# A nanobody against ClpS: review of the interface

ClpS is a bacterial adaptor that delivers substrates to the ATP-dependent Clp protease. The site considered here combines a helical face, bearing both hydrophobic and charged side chains, with neighbouring loops, one of them rich in aspartate.

Target sequence: MLEPLYHLVLLDDDQHTYAYVIEMLGKIFGYGREKSFALARIVDTAGRVVVETADHERVTLDQGKIHGYGPDPRIPTSKGSMSAVVEAADGS

Starting nanobody: QLQLVESGGGLVQAGGSLRLSCTASGSIDDMGWFRQGPGKEREFVAYILLTDGFTYYADSVKGRFTISRDNAKNTLYLQMNSLKSEDTAVYYCAANLELSKGSGVWGKGTRVTVSS

Here is the predicted structure of the unmutated complex.
């Protein structure tokens, strides 16, 4: 493999709900409910979860989709999107 | 001002069944059941996403516990079959589950005791 891979990592916060994460991951990545719920459980319990591993262009594009998804209408204090970071996946 | 009220807890013999109820005072998008046994941390039991009916169960209860709902009464149920002493706990329902410390709307809990 000549092109490096990256992890797109969703970060926990207290301004979004499980339903929000399930809906967002379904919309952005096409994930089914079981996978999306499992990822929500991981971000809730571990503080972060890898939601995608791909080349830099793909993860950067999808990071933008996460950052643009918007506030959670279920939480009145929610002001904006969840945060995601891009990390090198392997070996450097 | 969403409120959740659990009911249906009690004393039951091992191998028996019990049905817990959770009634919500308003509209909810999801609901989870959690439990806390003596000297233990609160643990996940079951989840339902009400928008499409998706359900998920912890491995320790899968096949024995079932979530159902009665839309006319705005009530969700946890049917618990084949109860074991390990199921002894205070059971909590929670709605509109939030990330980070599970800070959504929670009921006060209902006690289930399974005698051997």
């Amino acid at each position: 493999m000549l092109e490096p891979l990256y992890h797109l990592v969703l970060l926990d916060d207290d301004q979004h709900t499980y339903a929000y994460v399930i809906e967002m991951l379904g919309k952005i990545f096409g994930y089914g409910r079981e996978k999306s719920f499992a990822l929500a459980r991981i971000v809730d319990t571990a503080g972060r979860v890898v939601v995608e591993t791909a080349d830099h262009e793909r993860v950067t594009l999808d990071q933008g989709k996460i950052h643009g998804y918007g506030p959670d209408p279920r939480i009145p204090t929610s002001k904006g999107s969840m945060s995601a970071v891009v990390e090198a996946a392997d070996g450097s | 001002q969403l409120q959740l009220v659990e009911s249906g807890g009690g004393l039951v013999q091992a191998g028996g069944s019990l049905r817990l109820s959770c009634t919500a005072s308003g509209s909810i998008d999801d609901m989870g059941w959690f439990r806390q046994g003596p000297g233990k941390e609160r643990e996940f039991v079951a989840y339902i996403l009400l928008t499409d009916g998706f359900t998920y169960y912890a491995d320790s209860v899968k096949g024995r516990f079932t979530i159902s709902r009665d839309n006319a009464k705005n009530t969700l149920y946890l049917q618990m079959n084949s109860l074991k002493s390990e199921d002894t706990a205070v059971y909590y329902c929670a709605a509109n589950l939030e990330l980070s410390k599970g800070s959504g709307v929670w009921g006060k809990g209902t006690r289930v005791t399974v005698s051997s």

Numbering runs sequentially along each chain, without an antibody scheme. All structures and effects described here come from computational prediction and assessment of the interface, not from measurement.

At the start, the binder's Phe44, Tyr47, Phe54 and Tyr56 gather around target Phe37. Binder residues 97 to 100, in the CDR3 loop, lie alongside, with Leu99 settled among target residues including Tyr18, Val21, Val43 and Met82. Each design mutates the running best and is compared with it.

## CDR1, CDR3 and the target's loops

Design 1 combines D30G and L99I and is predicted to bind more weakly, so the starting nanobody remains the running best. Binder Asp30 only grazes target Tyr18 and Ala19, and glycine makes no lasting contact. Ile99 keeps the backbone hydrogen bond to target His16 but trades packing against His16 and Met82 for Asp12, Ala40 and Asp44, while binder Tyr47 loses target Ile22. Either the branched side chain or a more flexible CDR1 could be responsible.

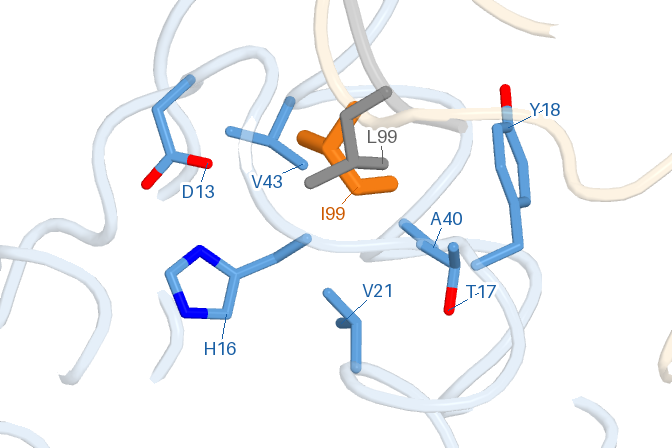
L99I is shown with target Asp13, His16, Thr17, Tyr18, Val21, Ala40 and Val43, with the old side chain gray, the new one orange and target residues blue. Dashes in these pictures mark polar contacts in a single prediction; the discussion ignores those that don't recur across predictions.

Design 2, with D29Y and E98I, is predicted to bind more tightly and becomes the running best. Tyr29 gives up a salt bridge to target Arg74 and instead lies against that residue, Thr17 and Ala19. Ile98 keeps the contact with target Ile75 and adds Asp14. Broader packing and less negative charge beside the acidic loop may both help, though neither mutation is tested alone.

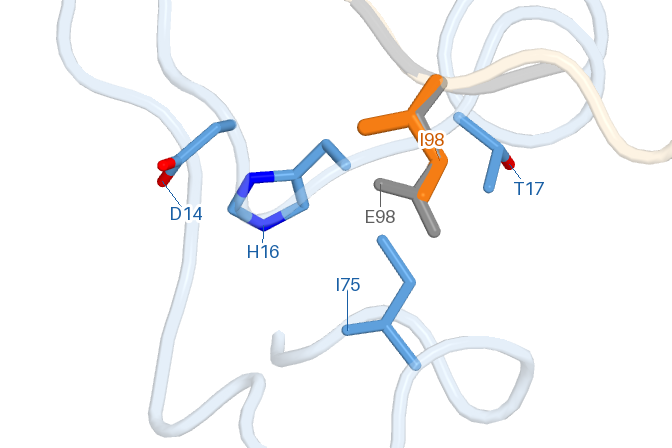
E98I is shown with target Asp14, His16, Thr17 and Ile75.

Design 3 pairs S100R with K101G, and predicted binding is about the same, so neither is kept. Binder position 100 still hydrogen-bonds to target Asp12 and Asp44, and position 101 to Asp44. These bonds use the binder's backbone, which probably explains why the side chains can change. Arginine's extra contact with target Asp12 brings no evident gain.

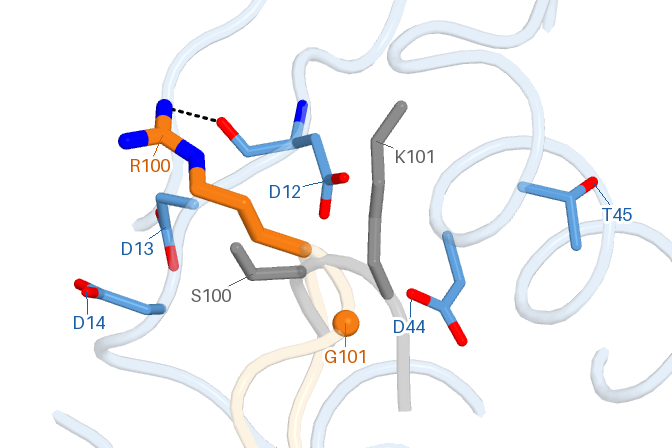
S100R and K101G are shown with target Asp12, Asp13, Asp14, Asp44 and Thr45.

## The helical face and the acidic loop

Design 4 carries Y47L and is predicted to bind far more weakly. Binder Tyr47 rests against target Ile22 and Phe37, whereas with leucine the nanobody cannot be placed reliably. The aromatic ring, which stays, may span those two residues in a way the shorter side chain cannot.

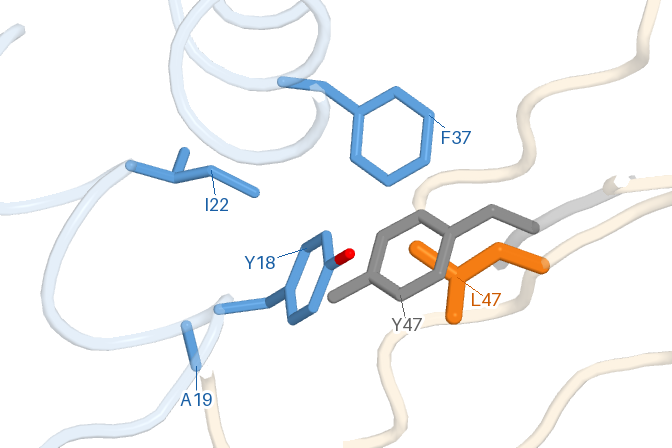
Y47L is shown with target Tyr18, Ala19, Ile22 and Phe37.

In design 5, S100R and S103R leave predicted binding essentially unchanged and are set aside. Arg100 repeats serine's contacts. Arg103 forms a salt bridge with target Asp14 where serine had no stable partner, and the contacts do not explain why this yields no advantage.

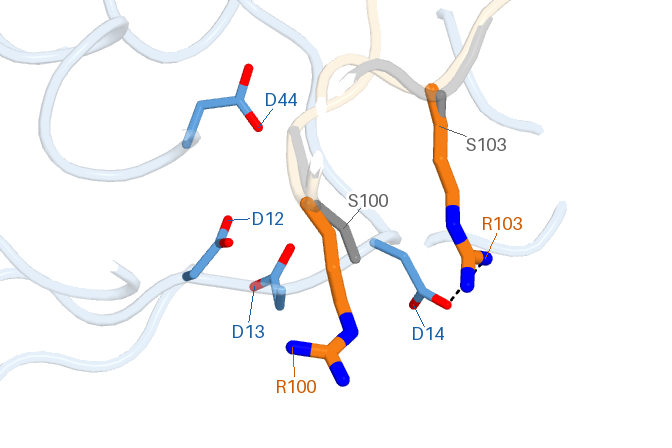
S100R and S103R are shown with target Asp12, Asp13, Asp14 and Asp44.

Design 6, S100H, is predicted to bind about as tightly as the running best, which stands. Histidine preserves the backbone bonds to target Asp12 and Asp44 and touches Asp14, though no longer Asp13. Again the main chain seems to do the work.

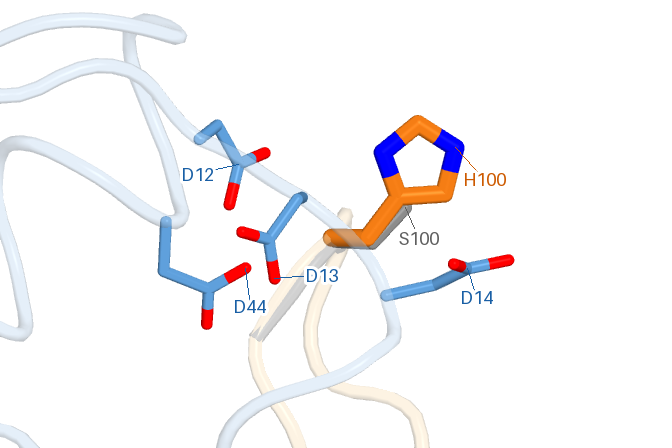
S100H is shown with target Asp12, Asp13, Asp14 and Asp44.

With L49V, design 7 is predicted to bind much more weakly, so leucine stays. Binder Leu49 only brushes target Ala19, Ile22 and Arg33, and valine retains just a faint contact with Arg33. Leucine may fill space that valine cannot reach, but such light contacts do not account for so large a loss.

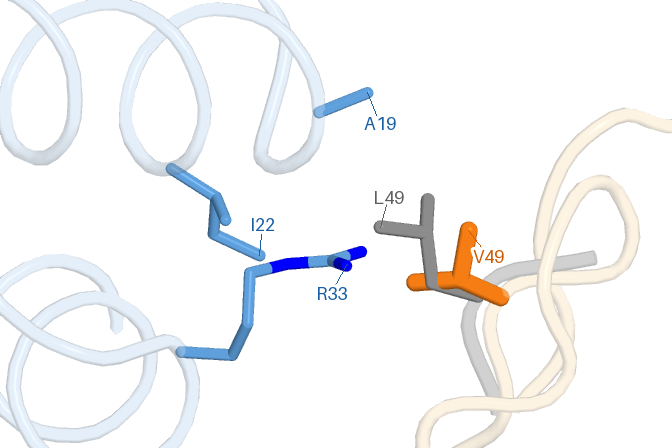
L49V is shown with target Ala19, Ile22 and Arg33.

Design 8 introduces Y56F and I98P, is predicted to bind more weakly, and is dropped. Phe56 meets target Glu34 and Phe37 just as tyrosine does, while Pro98 keeps target Asp14 but loses Ile75. Binder Tyr29 also parts from target Thr17 and Ala19, and Ser100 loses its backbone bond to target Asp12. Proline may distort the loop, although a cost from removing the Tyr56 hydroxyl cannot be excluded.

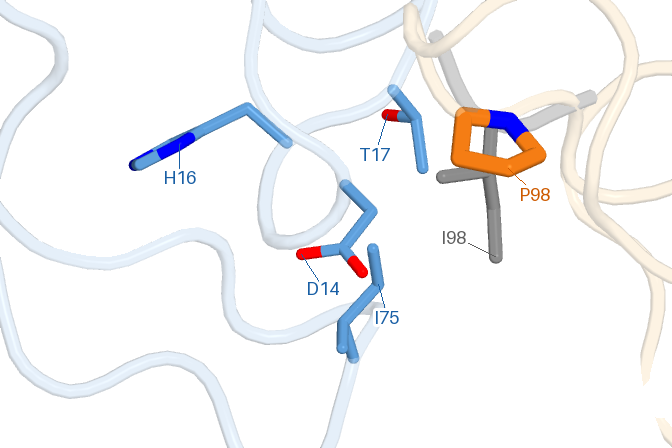
I98P is shown with target Asp14, His16, Thr17 and Ile75.

Design 9 makes the single mutation F54Y and is predicted to bind more weakly, so Phe54 remains. Phenylalanine contacts target Arg33, Glu34 and Phe37, but tyrosine holds only Arg33, and binder Phe44 loses target Arg41. The added hydroxyl plausibly fits poorly here and shifts the ring.

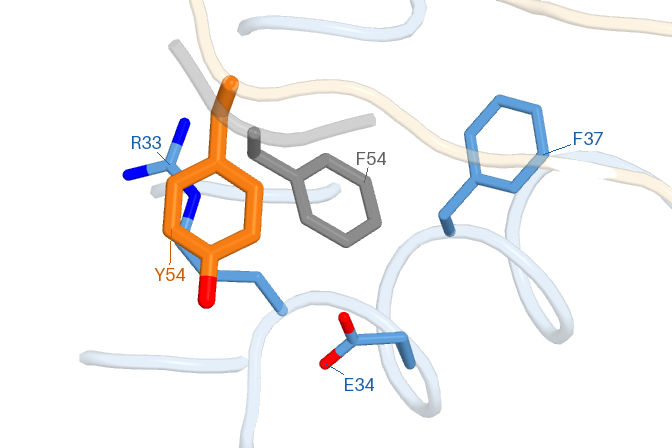
F54Y is shown with target Arg33, Glu34 and Phe37.

## CDR3 beside target Asp44 and Asp14

Design 10, G102T, is predicted to bind more tightly and is carried forward. Glycine has no persistent contact, whereas threonine hydrogen-bonds to target Asp44 through both backbone and side chain. A hydroxyl suits a carboxylate partner, and replacing glycine may also steady the loop. Elsewhere, binder Leu49 regains its packing against target Arg33.

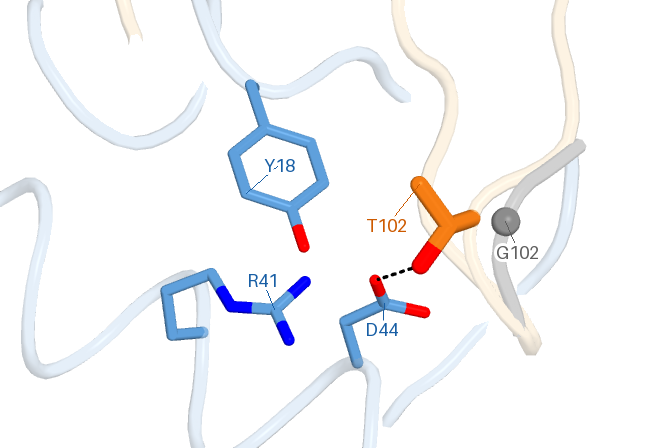
G102T is shown with target Tyr18, Arg41 and Asp44.

Design 11 adds S103R and is predicted to bind more tightly, making it the running best. Unlike serine, arginine reaches target Asp14, lying against it and forming a salt bridge. That bridge also appears in design 5 without benefit, so its value seems to depend on context, perhaps on having Thr102 or on lacking Arg100.

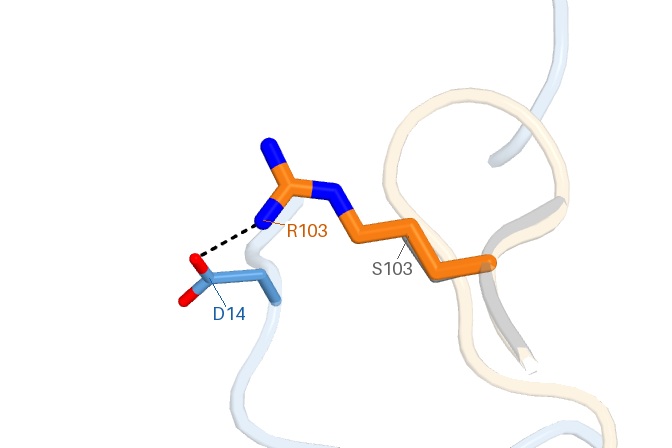
S103R is shown with target Asp14.

## Binder position 54 and the middle of CDR3

Design 12 combines F54R and K101R and is predicted to bind more weakly, so neither is adopted. Arg54 loses the ring's contacts with target Glu34 and Phe37 and puts a positive charge near target Arg33. Arg101 keeps the backbone bonds to target Asp44 but lacks lysine's bond to the backbone of target Thr45. Lost packing and charge repulsion make position 54 the likelier cause.

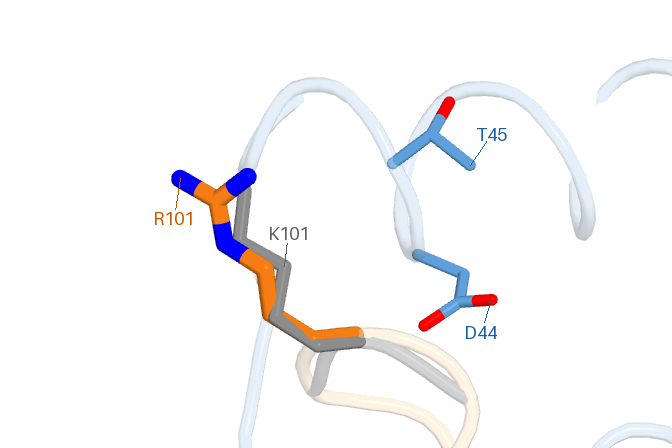
K101R is shown with target Asp44 and Thr45.

In design 13, L99V makes no appreciable difference to predicted binding, and leucine is retained. Valine loses target Met82 but keeps the backbone bond to His16 and the packing against His16, Tyr18, Val21, Val43 and Asp44. A smaller aliphatic residue is therefore tolerated, which suggests that neither branching nor the loss of Met82 alone explains design 1.

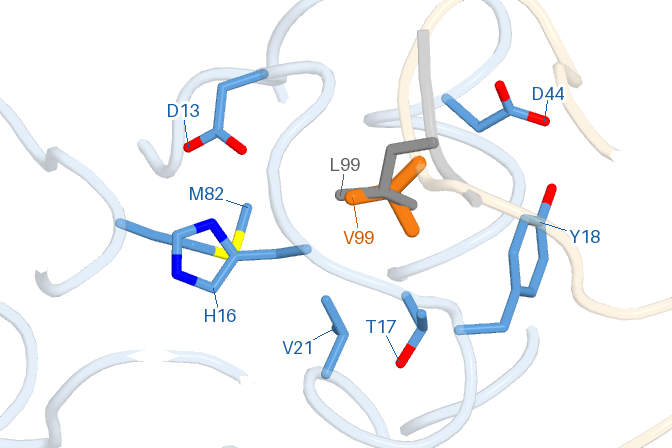
L99V is shown with target Asp13, His16, Thr17, Tyr18, Val21, Asp44 and Met82.

Design 14 places S100H in the loop that now holds Thr102 and Arg103, and predicted binding stays level. Histidine adds a side-chain hydrogen bond to target Asp12, and binder Thr102 gains one to target Arg41, while Lys101 loses its bond to target Thr45. These changes may offset one another or simply matter little, and Ser100 stays.

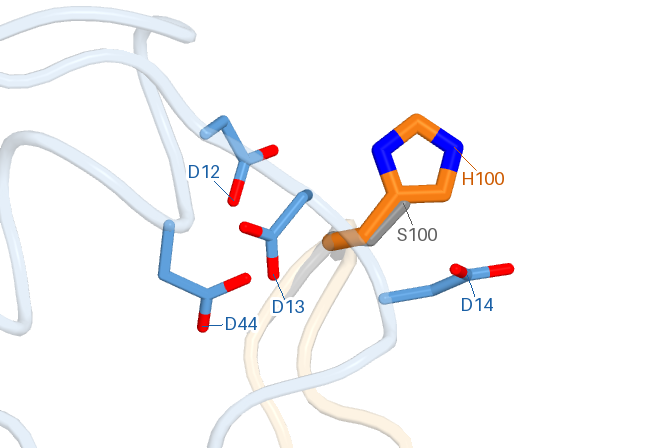
S100H is shown with target Asp12, Asp13, Asp14 and Asp44.

Design 15 carries K101R alone, is predicted to bind much like the running best, and is not kept. The backbone bonds to target Asp44 survive, and the lost bond to target Thr45 appears dispensable. This points to F54R as the source of the loss in design 12.

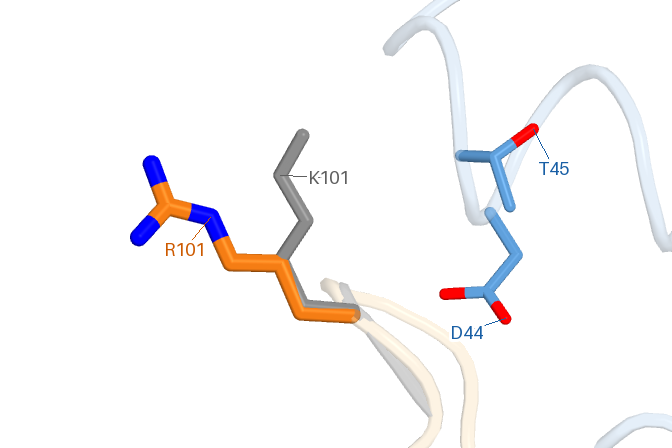
K101R is shown with target Asp44 and Thr45.

Design 16, with F54K and S100Y, is predicted to bind far more weakly and is discarded. The nanobody adopts a different pose, in which Lys54 has no consistent partner and the Tyr100 backbone bonds to target Arg58 instead of Asp12 and Asp44. Losing the Phe54 ring is a cause consistent with designs 9 and 12, but the bulky tyrosine may contribute.

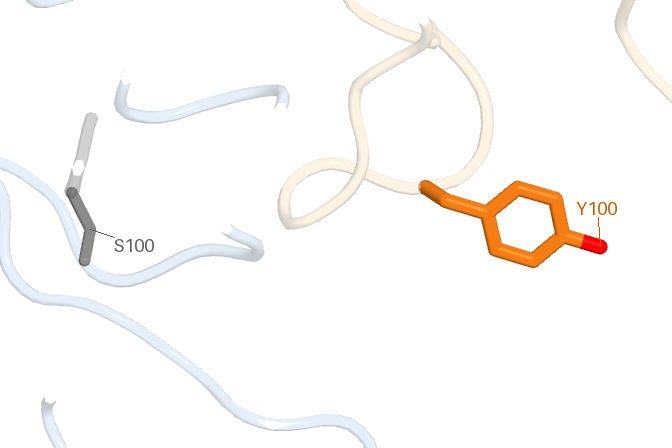
S100Y is shown with the old binder laid onto the new pose, where no target residue is near enough to be drawn.

## What the interface needs

The best design overall is design 11, which carries D29Y, E98I, G102T and S103R. It is predicted to bind far more tightly than the starting nanobody, and its interface is modelled with confidence.

Final sequence: QLQLVESGGGLVQAGGSLRLSCTASGSIYDMGWFRQGPGKEREFVAYILLTDGFTYYADSVKGRFTISRDNAKNTLYLQMNSLKSEDTAVYYCAANLILSKTRGVWGKGTRVTVSS

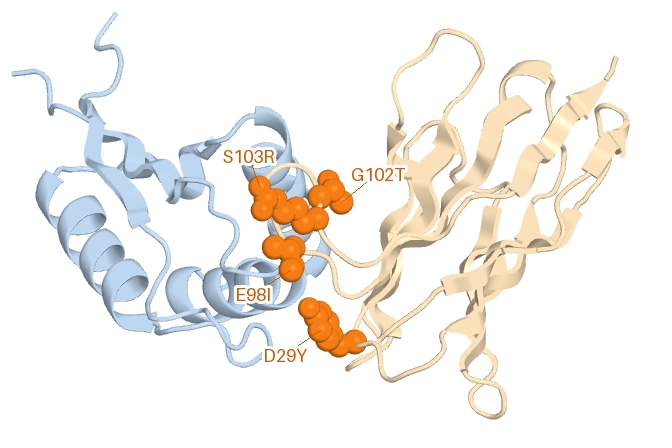
The whole final complex is shown with the target pale blue, the binder pale orange and the side chains that differ from the start as orange spheres.

On the helical face, the predictions favor an aromatic cluster of binder Phe44, Tyr47, Phe54 and Tyr56 around target Phe37, with Leu49 and a salt bridge from Asp52 at target Arg33. Single mutations support keeping Tyr47, Leu49 and Phe54, while Phe44 and Asp52 are untested.

In CDR3, they favor a backbone that hydrogen-bonds to target Asp12, His16, Tyr18 and Asp44, with leucine or valine at binder position 99. Position 100 accepts serine, histidine or arginine, and position 101 is similarly tolerant. Threonine at 102 suits target Asp44, and in that setting arginine at 103 suits target Asp14. Binder Tyr29 and Ile98, taken as a pair, are preferred to the original acidic residues.

The predictions argue against smaller side chains at binder positions 47 and 49, and against a hydroxyl or positive charge at 54. Proline at 98 and the D30G and L99I pair also warrant caution, though that evidence comes only from combined mutations.